The target was a YolD-like family protein from Hymenobacteraceae: MQTYLNTIPIVEKEQIPALHFGKEDVLTDPEARKRRMWDLNRATSLGNVYQGKVEITFQTADGEQRRVDTTVWAVDEKYMTLKAGCSIPVTSIIGIEFF

The starting binder was a nanobody: QVQLVETGGGLVQAGGSLRLSCAASGSDLGDYLMGWFRQAPGKEREFVATIFWDDGKTYYADSVKGRFTISRDNGKNMVYLQMHSLKPEDTAIYYCAAIPIGPSGSSPNKGYWGQGTQVTVSS

Predicted complex (target, then binder):
Amino acid sequence: MQTYLNTIPIVEKEQIPALHFGKEDVLTDPEARKRRMWDLNRATSLGNVYQGKVEITFQTADGEQRRVDTTVWAVDEKYMTLKAGCSIPVTSIIGIEFF
Amino acid sequence: QVQLVETGGGLVQAGGSLRLSCAASGSDLGDYLMGWFRQAPGKEREFVATIFWDDGKTYYADSVKGRFTISRDNGKNMVYLQMHSLKPEDTAIYYCAAIPIGPSGSSPNKGYWGQGTQVTVSS
């Protein structure tokens, strides 16, 4: 499988509390929003069963994108909670990559 | 509600191979993370391998990577664990599990489990 190079910067989960998130959902397509929630549920299950990491791509309030490789602890309709208790709003999440 | 039955366990020499099978019945498996766990005498149950039923994505414990392969057959509701290069430390009861995918509170304790099949690896 050919490796895809990604220029979106990776941040450490410890940096996330200092980030600012916008109010609008970064996804406008309702079907994309449903797929995002299913993927977040899958990530949460993987994290709970195996402590497995996924890669989350998200957008900060300034419109810049970032990635984090992390274990997802929980998700509800508003927030995804990472290990160590920091959170990213679901509406700021662009996508989830499963390794 | 899911019922799981493991087969394929047995005695094998170190370096050998074995294939475990798990027959699932009772529900559509698409909402489950399917997996294999094992428990050696005197030790806690440990994760071995898991597969998302819907897209077939797989994950492995470090101790088995490169030696074990989990797979599924959607048409037959089967999950398999192909084991190669077996070592004495792989000796354990192997359990198949179906763990619901969900937003929180997902854990092995909320899953369905088979009765287990014994794998014994001798030197």

Residues are numbered sequentially along each chain, not by an antibody scheme. The site comprised a helical stretch of the target (Trp38, Asn41, Arg42, Ser45, Leu46, Val49) and the loop residues Tyr50, Phe98 and Phe99. All structures and outcomes here were computed; no affinity was measured. Each step mutated the working design, the best so far, and was judged against it.

Binding was first evaluated for T50L, which was predicted to help. In CDR2, Thr50 had only grazed target Leu46, whereas leucine lay against target Val49 and Tyr50. The longer, nonpolar side chain probably suited this hydrophobic patch, and it was carried forward.

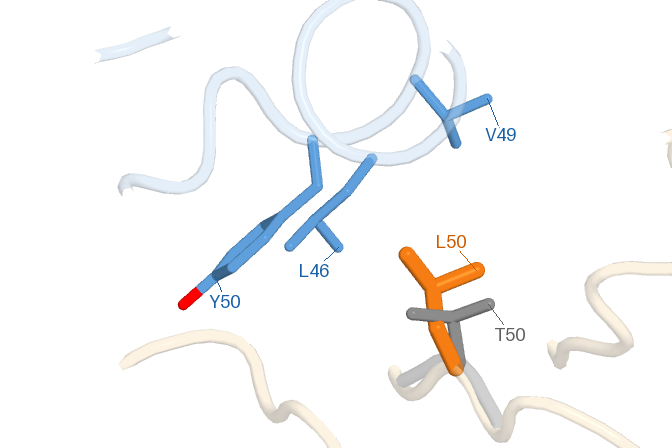
T50L near target Leu46, Val49 and Tyr50, with the old side chain gray, the new one orange and target residues blue. Here and below, any dashes link polar atoms that lie close in one sampled model; some don't hold up in repeat predictions, and the text doesn't count them.

The predicted effect of L50T/G102I/P103V was a large reduction in binding. Threonine gave up leucine's contacts with target Val49 and Tyr50. In CDR3, Ile102 made a backbone hydrogen bond to target Asn41, which Val103, like the proline, only brushed. Undoing the first step plausibly contributed, though the CDR3 mutations may have too.

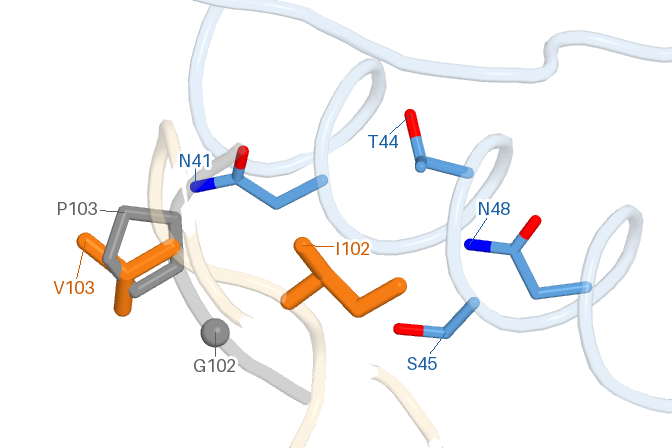
G102I and P103V near target Asn41, Thr44, Ser45 and Asn48.

For L33A, the prediction was much poorer binding. Leu33 in CDR1 had rested against target Ser45 and Val49, while alanine made no steady contact. The binder's Leu50 also lost its contacts, suggesting that Leu33 supported the surrounding interface.

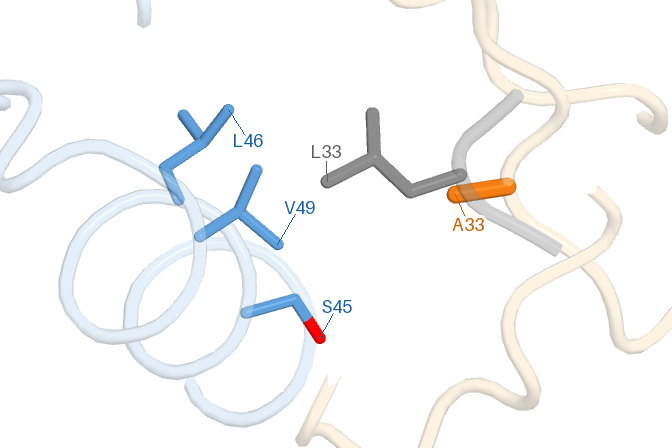
L33A near target Ser45, Leu46 and Val49.

Once Y59N was introduced, the nanobody was expected to bind more weakly. Tyr59 in CDR2 had spanned target Leu46 and Tyr50, but asparagine reached only Leu46, and both binder leucines, 33 and 50, lost target Val49. A small polar amide was probably a poor substitute for a ring here.

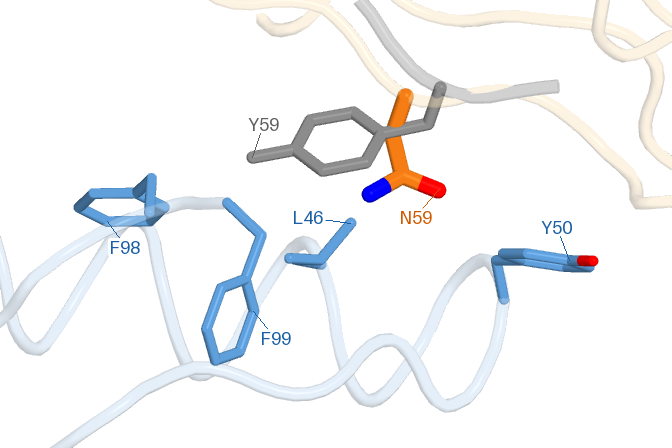
Y59N near target Leu46, Tyr50, Phe98 and Phe99.

The L50M/G102F variant's modelled hold on the target was looser. Methionine met target Leu46 instead of Val49 and Tyr50, and Phe102 only skimmed target Asn41, gaining little for its bulk. Either mutation could have been responsible.

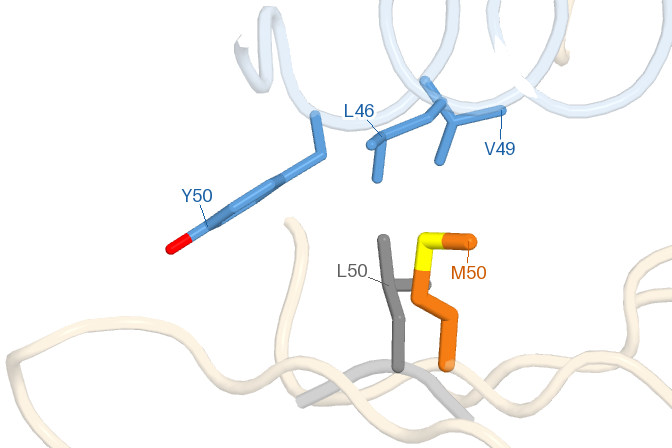
L50M near target Leu46, Val49 and Tyr50.

Evaluation of I101F/S106Q, both in CDR3, indicated a predicted gain in binding. Phe101 met the same target residues as isoleucine: Trp38, Asn41 and Arg42. Gln106, like serine, hardly reached target Asn48. An aromatic ring can fit well against tryptophan and arginine, but this step did not separate the mutations. Both entered the working design.

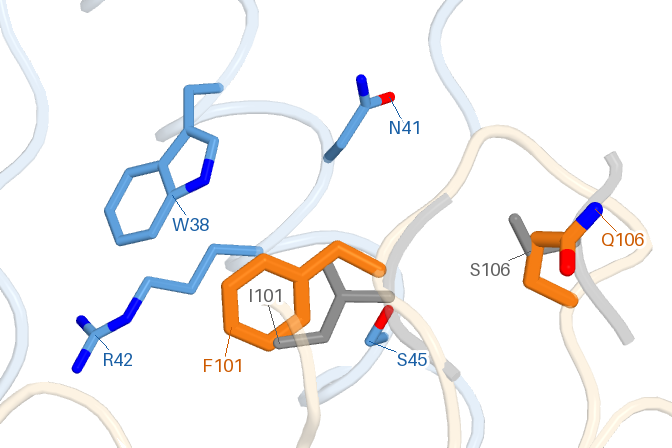
I101F and S106Q near target Trp38, Asn41, Arg42 and Ser45.

The computed effect of F52W/S104T was a severe reduction in binding. Phe52 in CDR2 had sat among target Arg42, Leu46 and Phe98, and Ser104 in CDR3 against target Ala74. The variant could not be placed reliably on the target, so crowding by the larger tryptophan remained a conjecture.

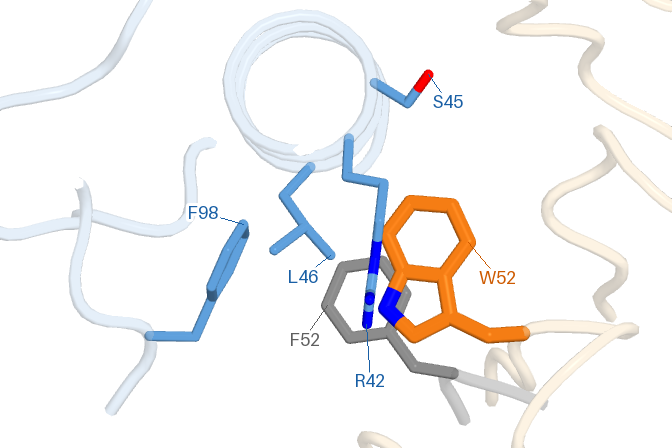
F52W near target Arg42, Ser45, Leu46 and Phe98.

G30F/F101I came out with poorer predicted binding. Phe30 in CDR1 leaned on target Trp38, which glycine had scarcely reached, and Ile101 kept the same partners as phenylalanine. However, the binder's Asp31, Tyr59 and Pro100 lost hydrogen bonds. The result fitted a preference for Phe101 without proving it.

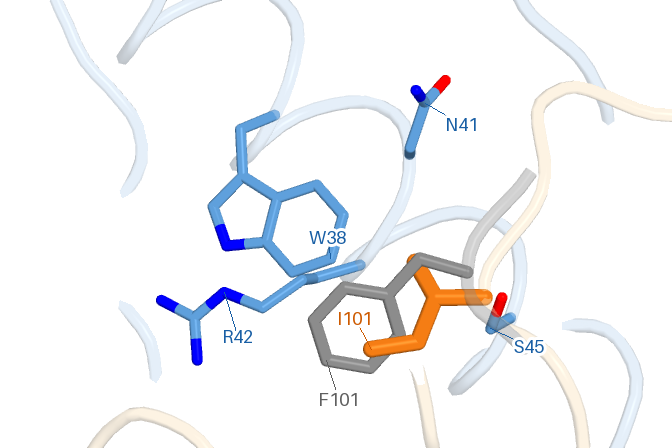
F101I near target Trp38, Asn41, Arg42 and Ser45.

With D31F/G102H, the nanobody became a far weaker binder in the prediction. Asp31 in CDR1 had hydrogen-bonded to target Trp38, and phenylalanine offered only nonpolar contact there. His102 touched target Thr44 but lacked glycine's backbone hydrogen bond to target Ser45. These polar losses, or the loss of glycine's flexibility, may explain the decline.

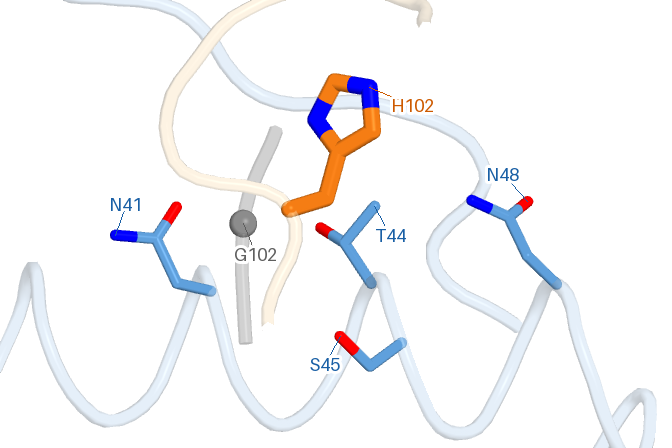
G102H near target Asn41, Thr44, Ser45 and Asn48.

The hold of F52L/F101I was predicted to be much looser. Leu52 retained target Phe98 but no longer reached Arg42 or Leu46, while Ile101 again kept its partners. The drop exceeded that of G30F/F101I, hinting that the ring at binder position 52 mattered.

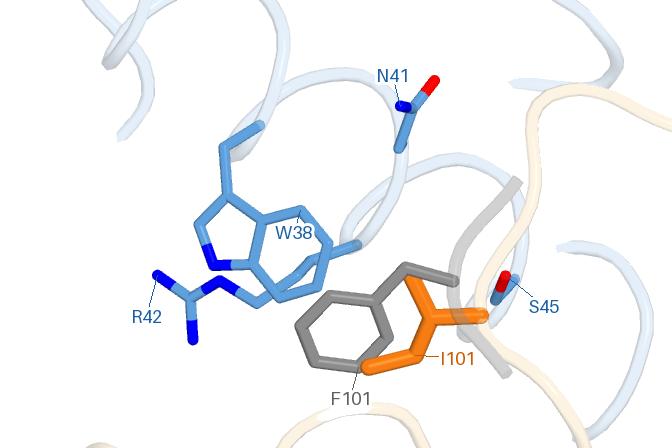
F101I near target Trp38, Asn41, Arg42 and Ser45.

Binding was next computed for D54S, which hurt it greatly. Asp54 in CDR2 had touched target Trp38 and formed a salt bridge with target Arg42. Serine kept the tryptophan contact but, being uncharged, could not make the bridge. This single mutation pointed to the value of an acidic side chain here.

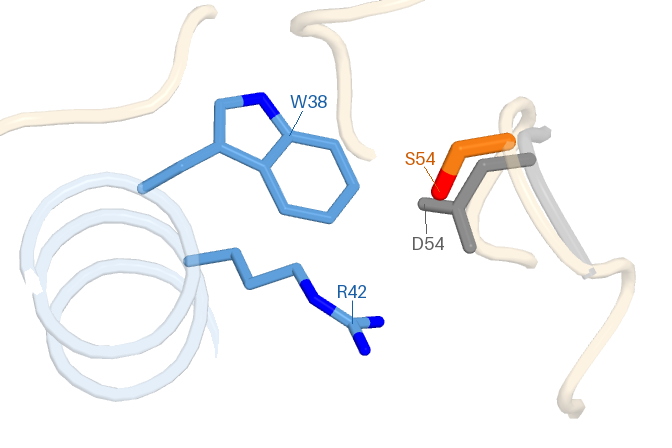
D54S near target Trp38 and Arg42.

The predicted effect of Y59F was about neutral, and it was not adopted at this step. Removing the hydroxyl ended a hydrogen bond to the backbone of target Phe99. The ring kept target Leu46 and exchanged Tyr50 for Phe98, so it seemed to matter more than the hydroxyl. The binder's Asp54 salt bridge also vanished from this model without a net penalty, a warning against reading too much into one contact.

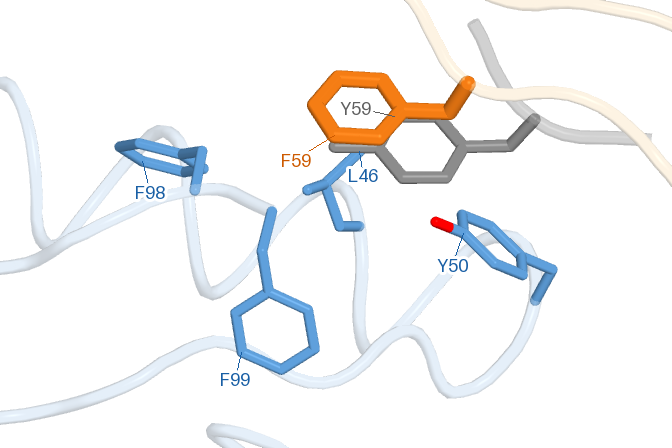
Y59F near target Leu46, Tyr50, Phe98 and Phe99.

For F52Y/I99Y/S104T, the computed result was poorer binding. Tyr52 gained a hydrogen bond to the backbone of target Arg42 but lost target Leu46. In CDR3, Tyr99 and Thr104 kept their predecessors' contacts with target Val49 and Ala74, respectively, while Gly102 lost its bond to target Ser45. No single cause could be assigned.

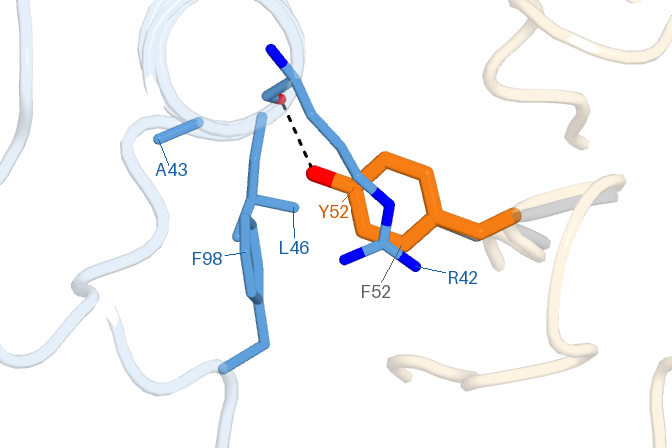
F52Y near target Arg42, Ala43, Leu46 and Phe98.

Once F52Y/Y59Q/P103S was introduced, predicted binding became far weaker. The mutations made both CDR2 positions more polar and removed a CDR3 proline that had touched target Val75. No dependable binding arrangement emerged, so there were no new contacts to explain the loss.

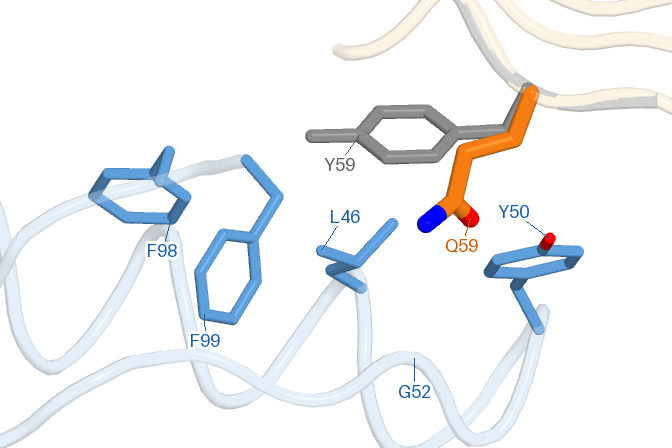
Y59Q, with the variant laid onto the earlier design's pose, near target Leu46, Tyr50, Gly52, Phe98 and Phe99.

The D54S/F101I variant's computed hold was much looser. Ser54 again lacked the salt bridge to target Arg42, and this time Ile101 also lost target Trp38. D54S had been very costly alone, so the step said little about position 101.

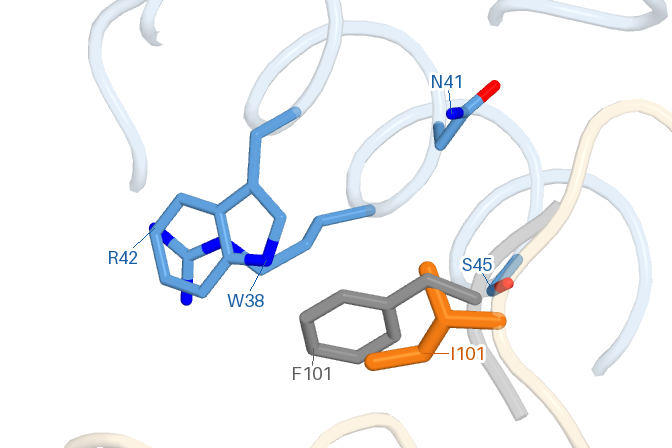
F101I near target Trp38, Asn41, Arg42 and Ser45.

Evaluation of L33G predicted severe harm to binding. Glycine removed the side chain that had met target Ser45 and Val49, and the complex could not be modelled with confidence. Together with L33A, this suggested that the position needed hydrophobic bulk.

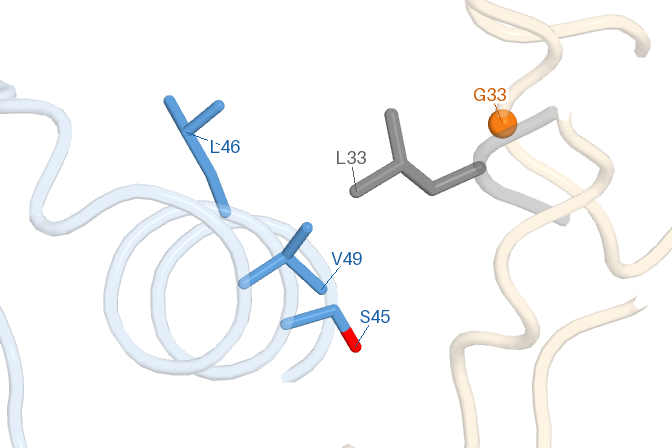
L33G near target Ser45, Leu46 and Val49.

The predicted effect of K57I/Y59F/P108G was an improvement. In CDR2, Lys57 had touched target Phe98 and Phe99; isoleucine kept Phe98, and Phe59 lay against target Leu46 and Phe98. In CDR3, Gly108 gave up proline's contact with target Val49. Since Y59F alone had been neutral, the gain presumably required another of the mutations, perhaps by giving target Phe98 more hydrophobic surroundings. All three were carried forward.

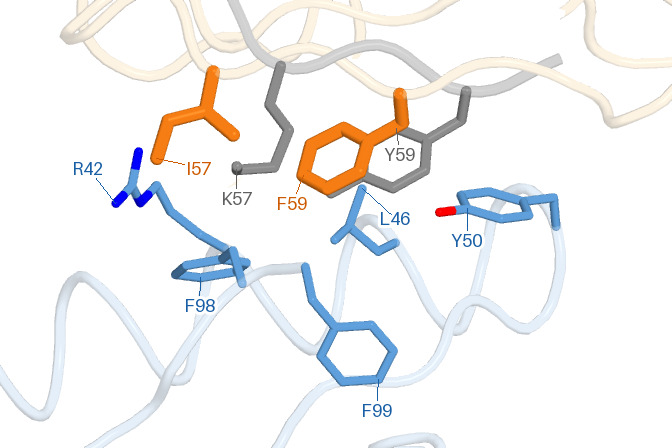
Y59F and K57I near target Arg42, Leu46, Tyr50, Phe98 and Phe99.

G30R/F52Y/D54G gave much poorer predicted binding. Arg30, like glycine, hardly touched target Trp38. Tyr52 kept phenylalanine's partners and added hydrogen bonds to target Ser45 and the backbone of Arg42. Gly54, however, lost the salt bridge to target Arg42 and its hold on Trp38. Given D54S, removing the aspartate was the likeliest cause.

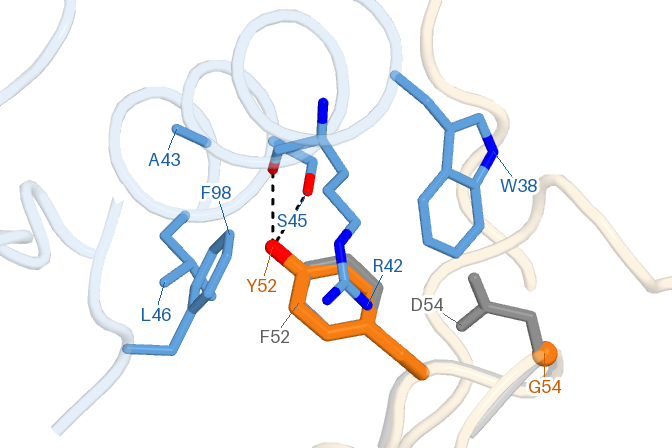
F52Y and D54G near target Trp38, Arg42, Ala43, Ser45, Leu46 and Phe98.

The best design overall carried T50L/K57I/Y59F/I101F/S106Q/P108G. It had a confidently modelled interface and was predicted to bind far better than the start.

Its sequence was: QVQLVETGGGLVQAGGSLRLSCAASGSDLGDYLMGWFRQAPGKEREFVALIFWDDGITFYADSVKGRFTISRDNGKNMVYLQMHSLKPEDTAIYYCAAIPFGPSGQSGNKGYWGQGTQVTVSS

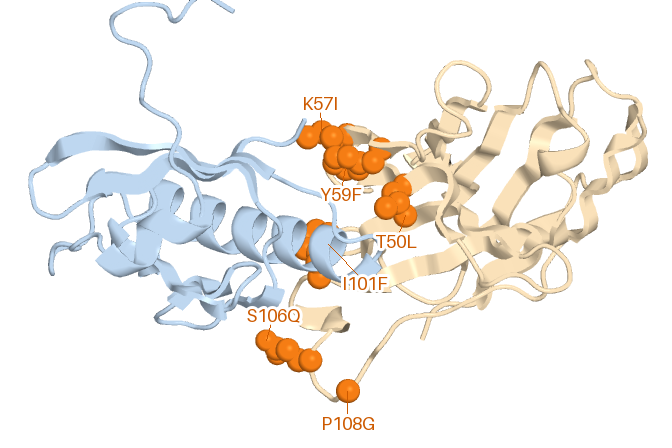
The whole final complex, with the target pale blue, the binder pale orange and side chains that differ from the start as orange spheres.

The predictions favored a binder that covered the target's hydrophobic surface while pairing Arg42 with negative charge. Single mutations gave the clearest evidence: leucine at binder position 33 against target Ser45 and Leu46, leucine at 50 against target Val49 and Tyr50, aspartate at 54 beside target Trp38 and Arg42, and an aromatic ring at 59 over target Leu46. Combined mutations gave weaker support to phenylalanine at 52 among target Arg42, Leu46 and Phe98, phenylalanine at 101 against target Trp38, Asn41 and Arg42, and isoleucine at 57 against target Phe98. The binder's Asp55 also paired with Arg42 but was never varied.

The predictions argued against shrinking the binder's Leu33, removing the charge of Asp54 or placing a polar amide at 59. Every variant that replaced Phe52 or Gly102 also fared worse, though always alongside other mutations, and added hydrogen bonds did not rescue those variants.